# Shaping a minibinder against a DUF2442 domain

The target, a DUF2442 domain-containing protein from cf. Phormidesmis sp. LEGE 11477, posed a problem of mixed chemistry. Its binding site, built largely from strands and loops, placed aromatic and aliphatic side chains among acidic and basic ones. A helical binder had to cover the greasy patches without stranding polar groups away from water.

Target sequence: MAVYEDDRLAVSAHYLASSRELELTLDDGSRHLIPVDRLEMVESIADAYVLIAKPTDGQLSDVKVWGGGTAVYWEPIEQVFRVNELIAGVYGRPAWMESVSISV

Starting binder, 70 residues: SEKAKEELRELKSKLTDEEEKRKVDEAIEIVEKYSDTEEILRQVTYLFEGMPDLQPVHIEVMLLVHRYAN

Structure prediction before any mutation:
Amino acid sequence: MAVYEDDRLAVSAHYLASSRELELTLDDGSRHLIPVDRLEMVESIADAYVLIAKPTDGQLSDVKVWGGGTAVYWEPIEQVFRVNELIAGVYGRPAWMESVSISV
Amino acid sequence: SEKAKEELRELKSKLTDEEEKRKVDEAIEIVEKYSDTEEILRQVTYLFEGMPDLQPVHIEVMLLVHRYAN
């Protein structure tokens, strides 16, 4: 039986300022590094979703685990991301992913 | 709680996409079903799993739950 595939939950989340990465440690002991500058961070303005200004290290350092480990939350910038999507390399909507998916 | 549901209904009233509206209705059912805020946040995250096009609506729902469900 697969061990907890549907229960890949974050037990901790830390921002690494030296690399601008989110470090996720999961309940299976695995560690994942997510480049925060590749995340689609938007806010709602006048019926549209627009990208926020590039977050500072200070804003990113206040990351918390939410939803029993299913999501992460940055309160200063009001951003939420799903852990299962982050570890799968999904950082935003499909249009965002296409725009940042530059093959070299 | 009742405030979280009121705010979710207001969010729904501003949406035009039928799938987004349906997901907000399901979120209201989750708020009605569970009393623990962390469990509500978990269930809402599962509700939107696999739907990256709905990410902005998912975020708005999570913030409303956090603010008003205690």

The binder met this surface through helix 3, helix 4 and the loop between them, and all substitutions were made in the binder. Nothing was measured in a lab: the structures were predicted, and each effect was judged by computation.

## E60K

Glu60, in helix 4, packed against the target's Tyr49 and hydrogen-bonded to it. Reversing the charge left computed binding essentially unchanged, so the starting design remained the current lead. Lys60 bonded to the target's Ser44 instead, perhaps an even trade.

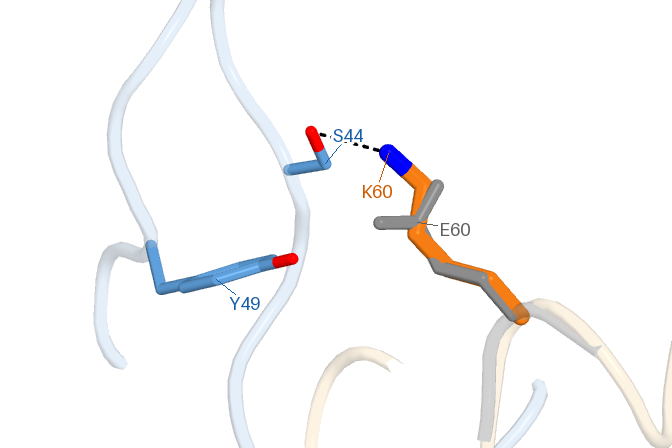
E60K near target Ser44 and Tyr49, with the old side chain gray, the new one orange and target residues blue. Throughout, dashed lines are the polar contacts of just the one model drawn; only those that persist from model to model count as bonds in the text.

## D53T

The loop residue Asp53 rested against the target's Pro94. With threonine there, the modelled interaction became far weaker, and the variant was dropped. No reliable bound arrangement emerged, leaving no contacts to explain the loss.

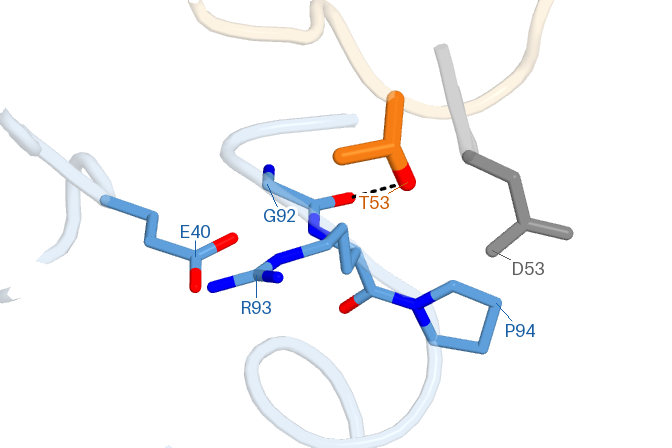
D53T near target Glu40, Gly92, Arg93 and Pro94.

## H58Y

His58, in helix 4, lay against the target's Arg82 and hydrogen-bonded to it. Computed binding went up with tyrosine, making this variant the current lead. Tyr58 gave up the bond but packed against target Val80 as well as Arg82, while the binder's Gln55 gained hydrogen bonds to Arg82 and the Val80 backbone. The larger ring probably covered this partly nonpolar patch better.

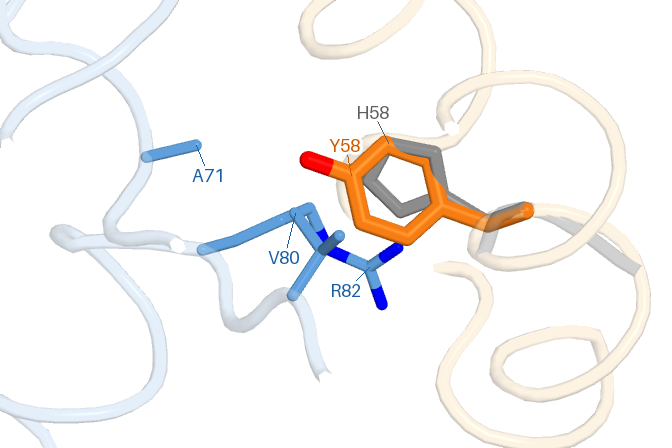
H58Y with target Ala71, Val80 and Arg82.

## Q43G

Gln43, in helix 3, had no lasting contact with the target. Removing its side chain made little difference to the modelled interaction, and glutamine stayed. Gly43 made no steady contact either, consistent with a position outside the interface.

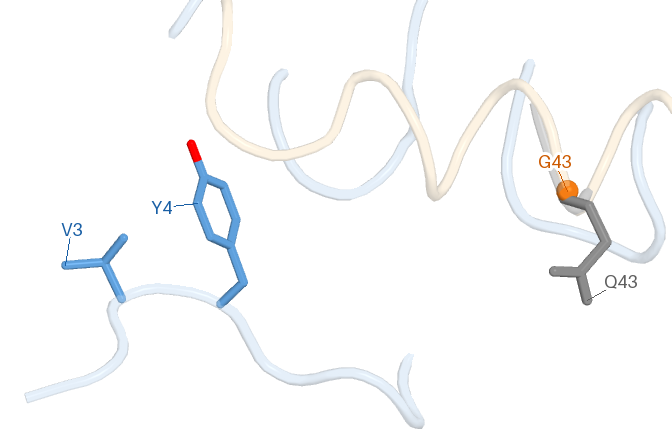
Q43G with target Val3 and Tyr4.

## E49H

In the current lead, the loop residue Glu49 only grazed the target's Asn84. Computed binding held level with histidine, which was not adopted. His49 leaned on target Tyr4, and the backbone of the binder's Phe48 bonded to target Arg82, but these additions brought no clear benefit.

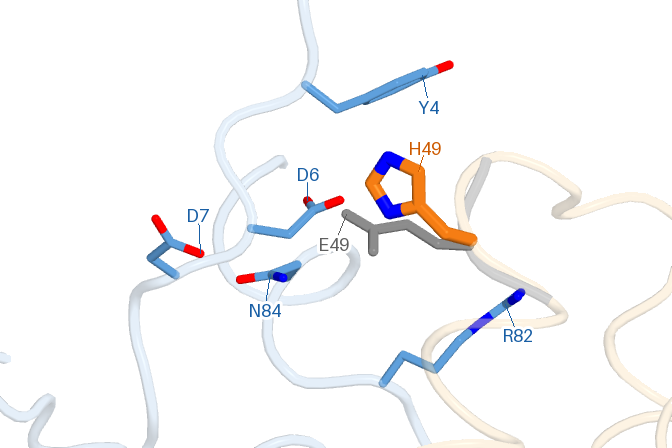
E49H among target Tyr4, Asp6, Asp7, Arg82 and Asn84.

## D53T in the Tyr58 background

Asp53, still against the target's Pro94, was again replaced by threonine. The modelled interaction stayed about as strong, and aspartate was retained. Thr53 kept the Pro94 contact, and the backbone of the binder's Gly50 bonded to target Glu85. Tyr58 may have made the interface more tolerant, or the earlier loss may have reflected an uncertain prediction.

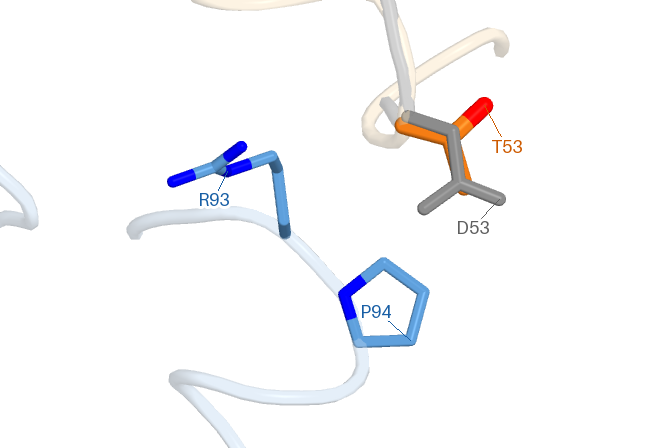
D53T beside target Arg93 and Pro94.

## R67I

Arg67, late in helix 4, formed a salt bridge with the target's Glu78. Isoleucine barely moved computed binding and was not kept. Ile67 had no steady target contact, so the bridge seemed to contribute little, as is common for ion pairs exposed to water.

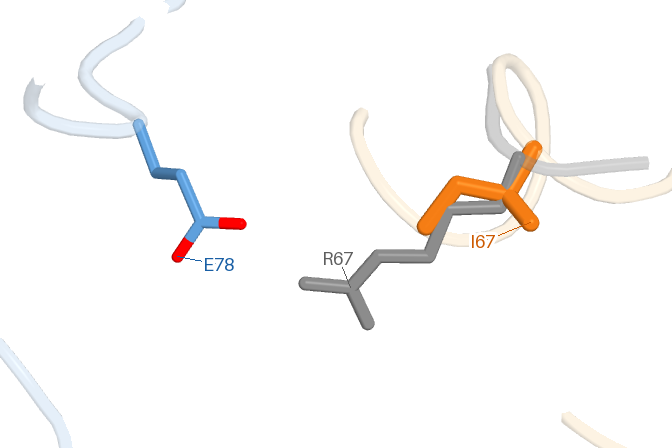
R67I near target Glu78.

## L41N

Leu41, in helix 3, packed against the target's Trp66. The polar replacement left the modelled interaction much the same, and the current lead stood. Asn41 merely brushed target Trp66, Gly67 and Thr70, and the binder's Ile59 lost its contact with target Val80. The contacts did not explain why this cost so little.

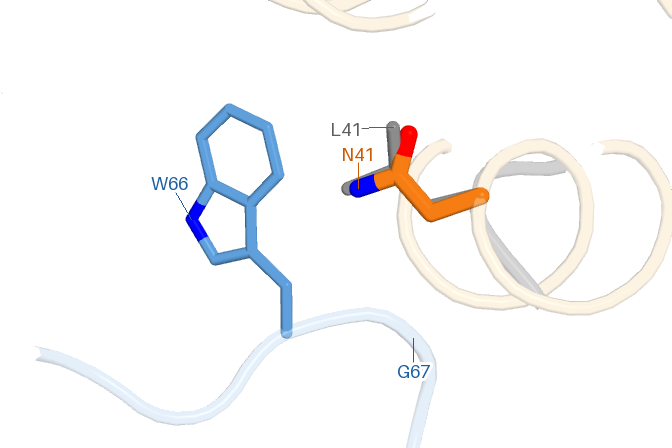
L41N beside target Trp66 and Gly67.

## Q55R

Gln55, early in helix 4, hydrogen-bonded to the target's Arg82 and Val80 backbone. Arginine made the modelled interaction stronger and was carried forward.

Arg55 bonded to the backbones of target Glu40 and Val80, formed a salt bridge with Glu40, and packed against Phe81 and Gly92. Target Arg82 now engaged the binder's Glu49 and Thr45 backbone, although binder Pro56 lost contact with target Val42. Arginine's reach and hydrogen-bond donors probably helped, but the accompanying rearrangement may also have contributed.

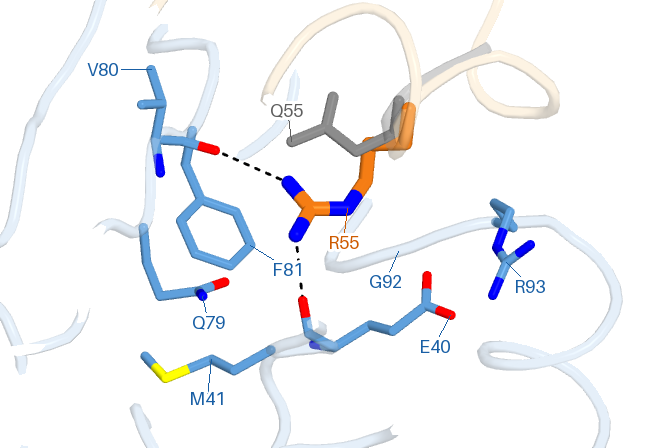
Q55R among target Glu40, Val80, Phe81 and Gly92.

## R55E

Glutamate next replaced Arg55, which linked the target's Glu40, Val80, Phe81 and Gly92. Computed binding fell sharply, so arginine stayed. Glu55 traded those contacts for a salt bridge with target Arg82, which lost its bonds to binder Thr45 and Glu49 while gaining one to the Phe48 backbone. A carboxylate cannot donate hydrogen bonds to backbone carbonyls, and nearby target Glu40 and Glu85 may have repelled it.

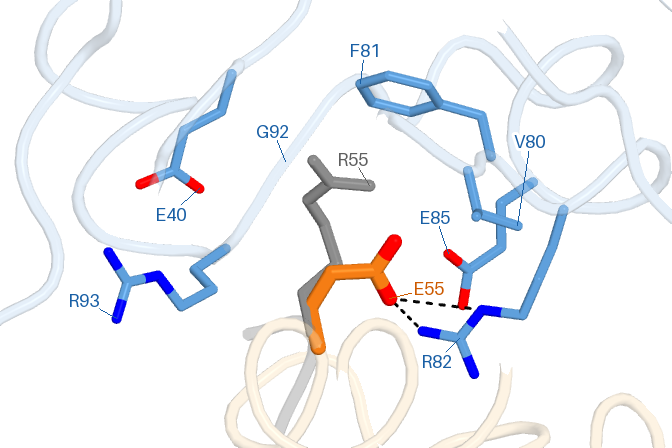
R55E among target Glu40, Val80, Arg82 and Glu85.

## F48P

Phe48, at the end of helix 3, made only glancing contact with the target's Arg82. Proline weakened the modelled interaction greatly and was discarded. The prediction gave no dependable complex. Proline lacks an amide hydrogen and restricts the backbone, so it may have distorted the helix end.

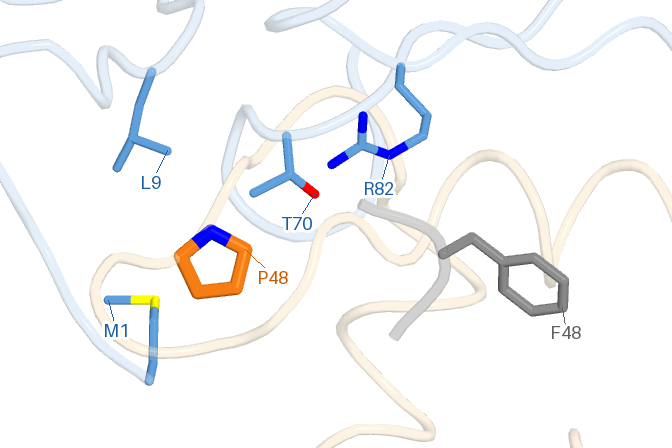
F48P laid onto the earlier design's pose, near target Leu9, Thr70 and Arg82.

## I59Q

Ile59, in helix 4, packed against the target's Val80. With glutamine, computed binding rose, and the variant became the current lead.

Gln59 packed against target Gln79 and Val80 and hydrogen-bonded to the backbones of Val42 and Val80. Binder Pro56 regained target Val42 and binder Leu63 reached Val80, while Arg55 lost its salt bridge and Gly92 contact. Although the surroundings looked greasy, they offered backbone groups that an amide could satisfy and isoleucine could not, a likely source of the gain.

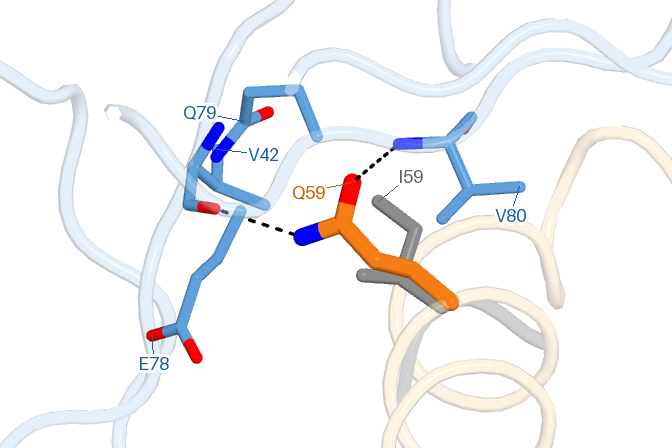
I59Q with target Val42, Glu78, Gln79 and Val80.

## R55N

Arg55 now bonded to the target's Glu40 and Val80 backbones and lay against Phe81. Shortening it to asparagine had little effect on computed binding, and arginine was retained. Asn55 bonded to target Arg82 and Glu85, while binder Thr45 lost its backbone bond to Arg82 and Glu49 its packing there. With Gln59 present, a positive charge at position 55 appeared dispensable.

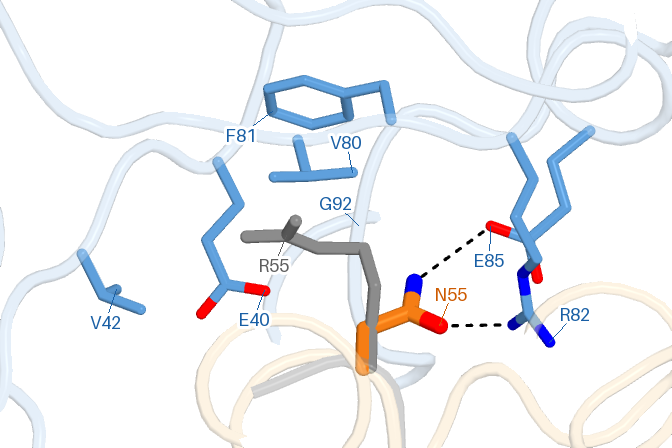
R55N among target Glu40, Val80, Arg82 and Glu85.

## V57I

Val57, in helix 4, just reached the target's Tyr49. The modelled interaction was no stronger or weaker to speak of with isoleucine, so valine remained. Ile57 did pack against Tyr49, but one extra carbon probably buried too little surface to matter.

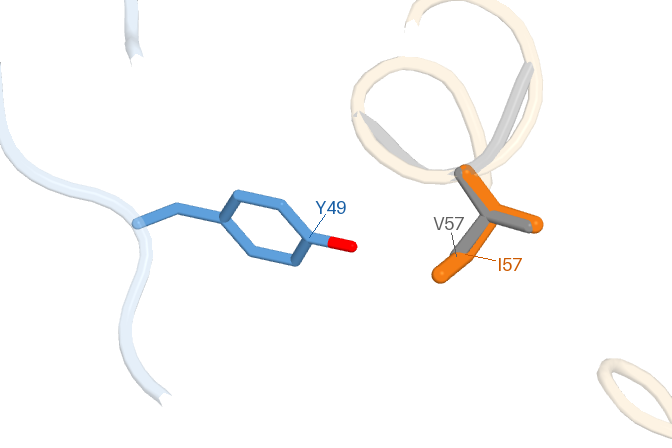
V57I beside target Tyr49.

## M62Y

Met62, in helix 4, packed against the target's Trp66 and Val80. Tyrosine sent computed binding steeply down and was rejected. Tyr62 kept Val80 but lost Trp66, suggesting that a rigid ring could not follow the space that flexible methionine had filled.

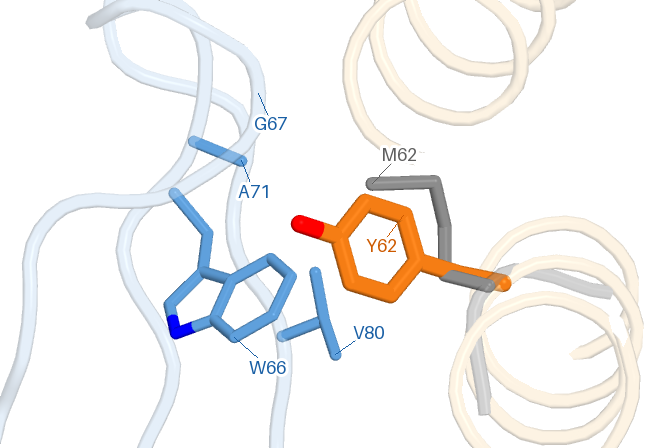
M62Y with target Trp66, Gly67, Ala71 and Val80.

## R67N

Arg67, still paired with the target's Glu78, was changed to asparagine. Computed binding was largely unaffected, and the current lead was kept. Like isoleucine, Asn67 held no steady contact, again suggesting a dispensable salt bridge.

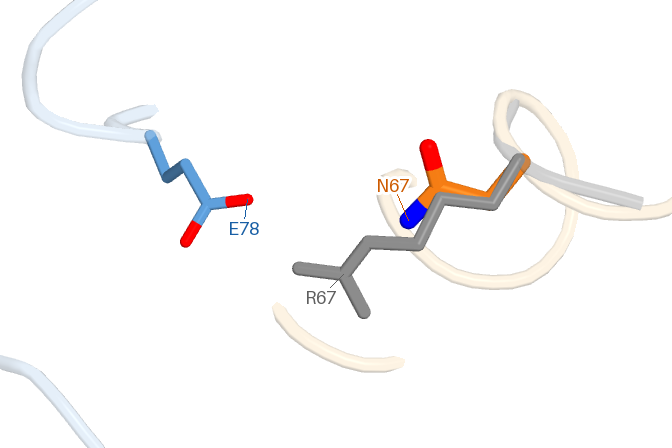
R67N near target Glu78.

## Y58F

Tyr58 covered the target's Val80 and Arg82. Removing its hydroxyl left the modelled interaction about equal, and tyrosine stayed. Phe58 packed against the same residues, and binder Thr45 gained a hydrogen bond to target Thr70. The ring itself therefore seemed to account for the advantage over histidine.

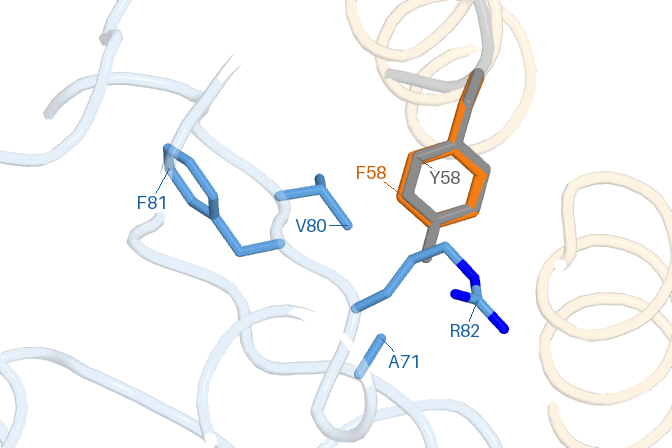
Y58F with target Ala71, Val80, Phe81 and Arg82.

## The final design

The best design carried Q55R+H58Y+I59Q, all in helix 4. Its computed binding was far stronger than that of the starting design, and its interface was predicted with confidence.

Final binder: SEKAKEELRELKSKLTDEEEKRKVDEAIEIVEKYSDTEEILRQVTYLFEGMPDLRPVYQEVMLLVHRYAN

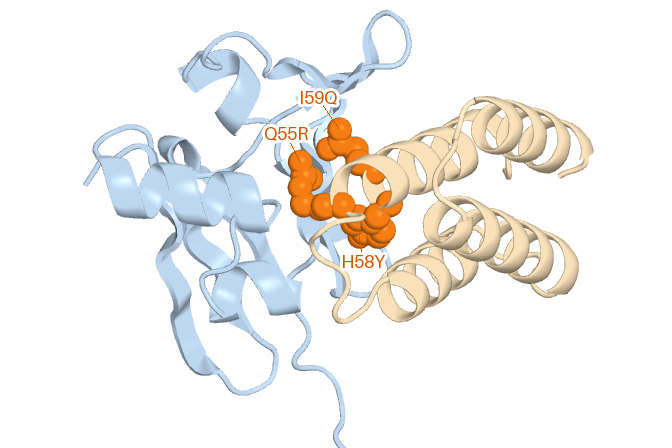
The final complex, with the target pale blue, the binder pale orange and side chains that differ from the start as orange spheres.

## What this target wants from a binder

The predictions favored a helix 4 closely matched to the target strand around Val80. Binder position 58 did best with a six-membered aromatic ring over target Val80 and Arg82, and position 59 with an amide bonding to the Val42 and Val80 backbones. Position 55 favored arginine, though asparagine served about equally alongside Gln59. At position 62, flexible, nonpolar methionine bridged target Trp66 and Val80.

Binder positions 41, 43, 49, 57, 60 and 67 tolerated the substitutions tried, while threonine at 53 depended on the background. Other contacts, including those of binder Glu38, Thr45, Pro56 and Leu63, were never tested directly. The predictions argued against an acid at 55, proline at 48 and tyrosine at 62, and favored good packing and satisfied backbone groups over the mere presence of salt bridges.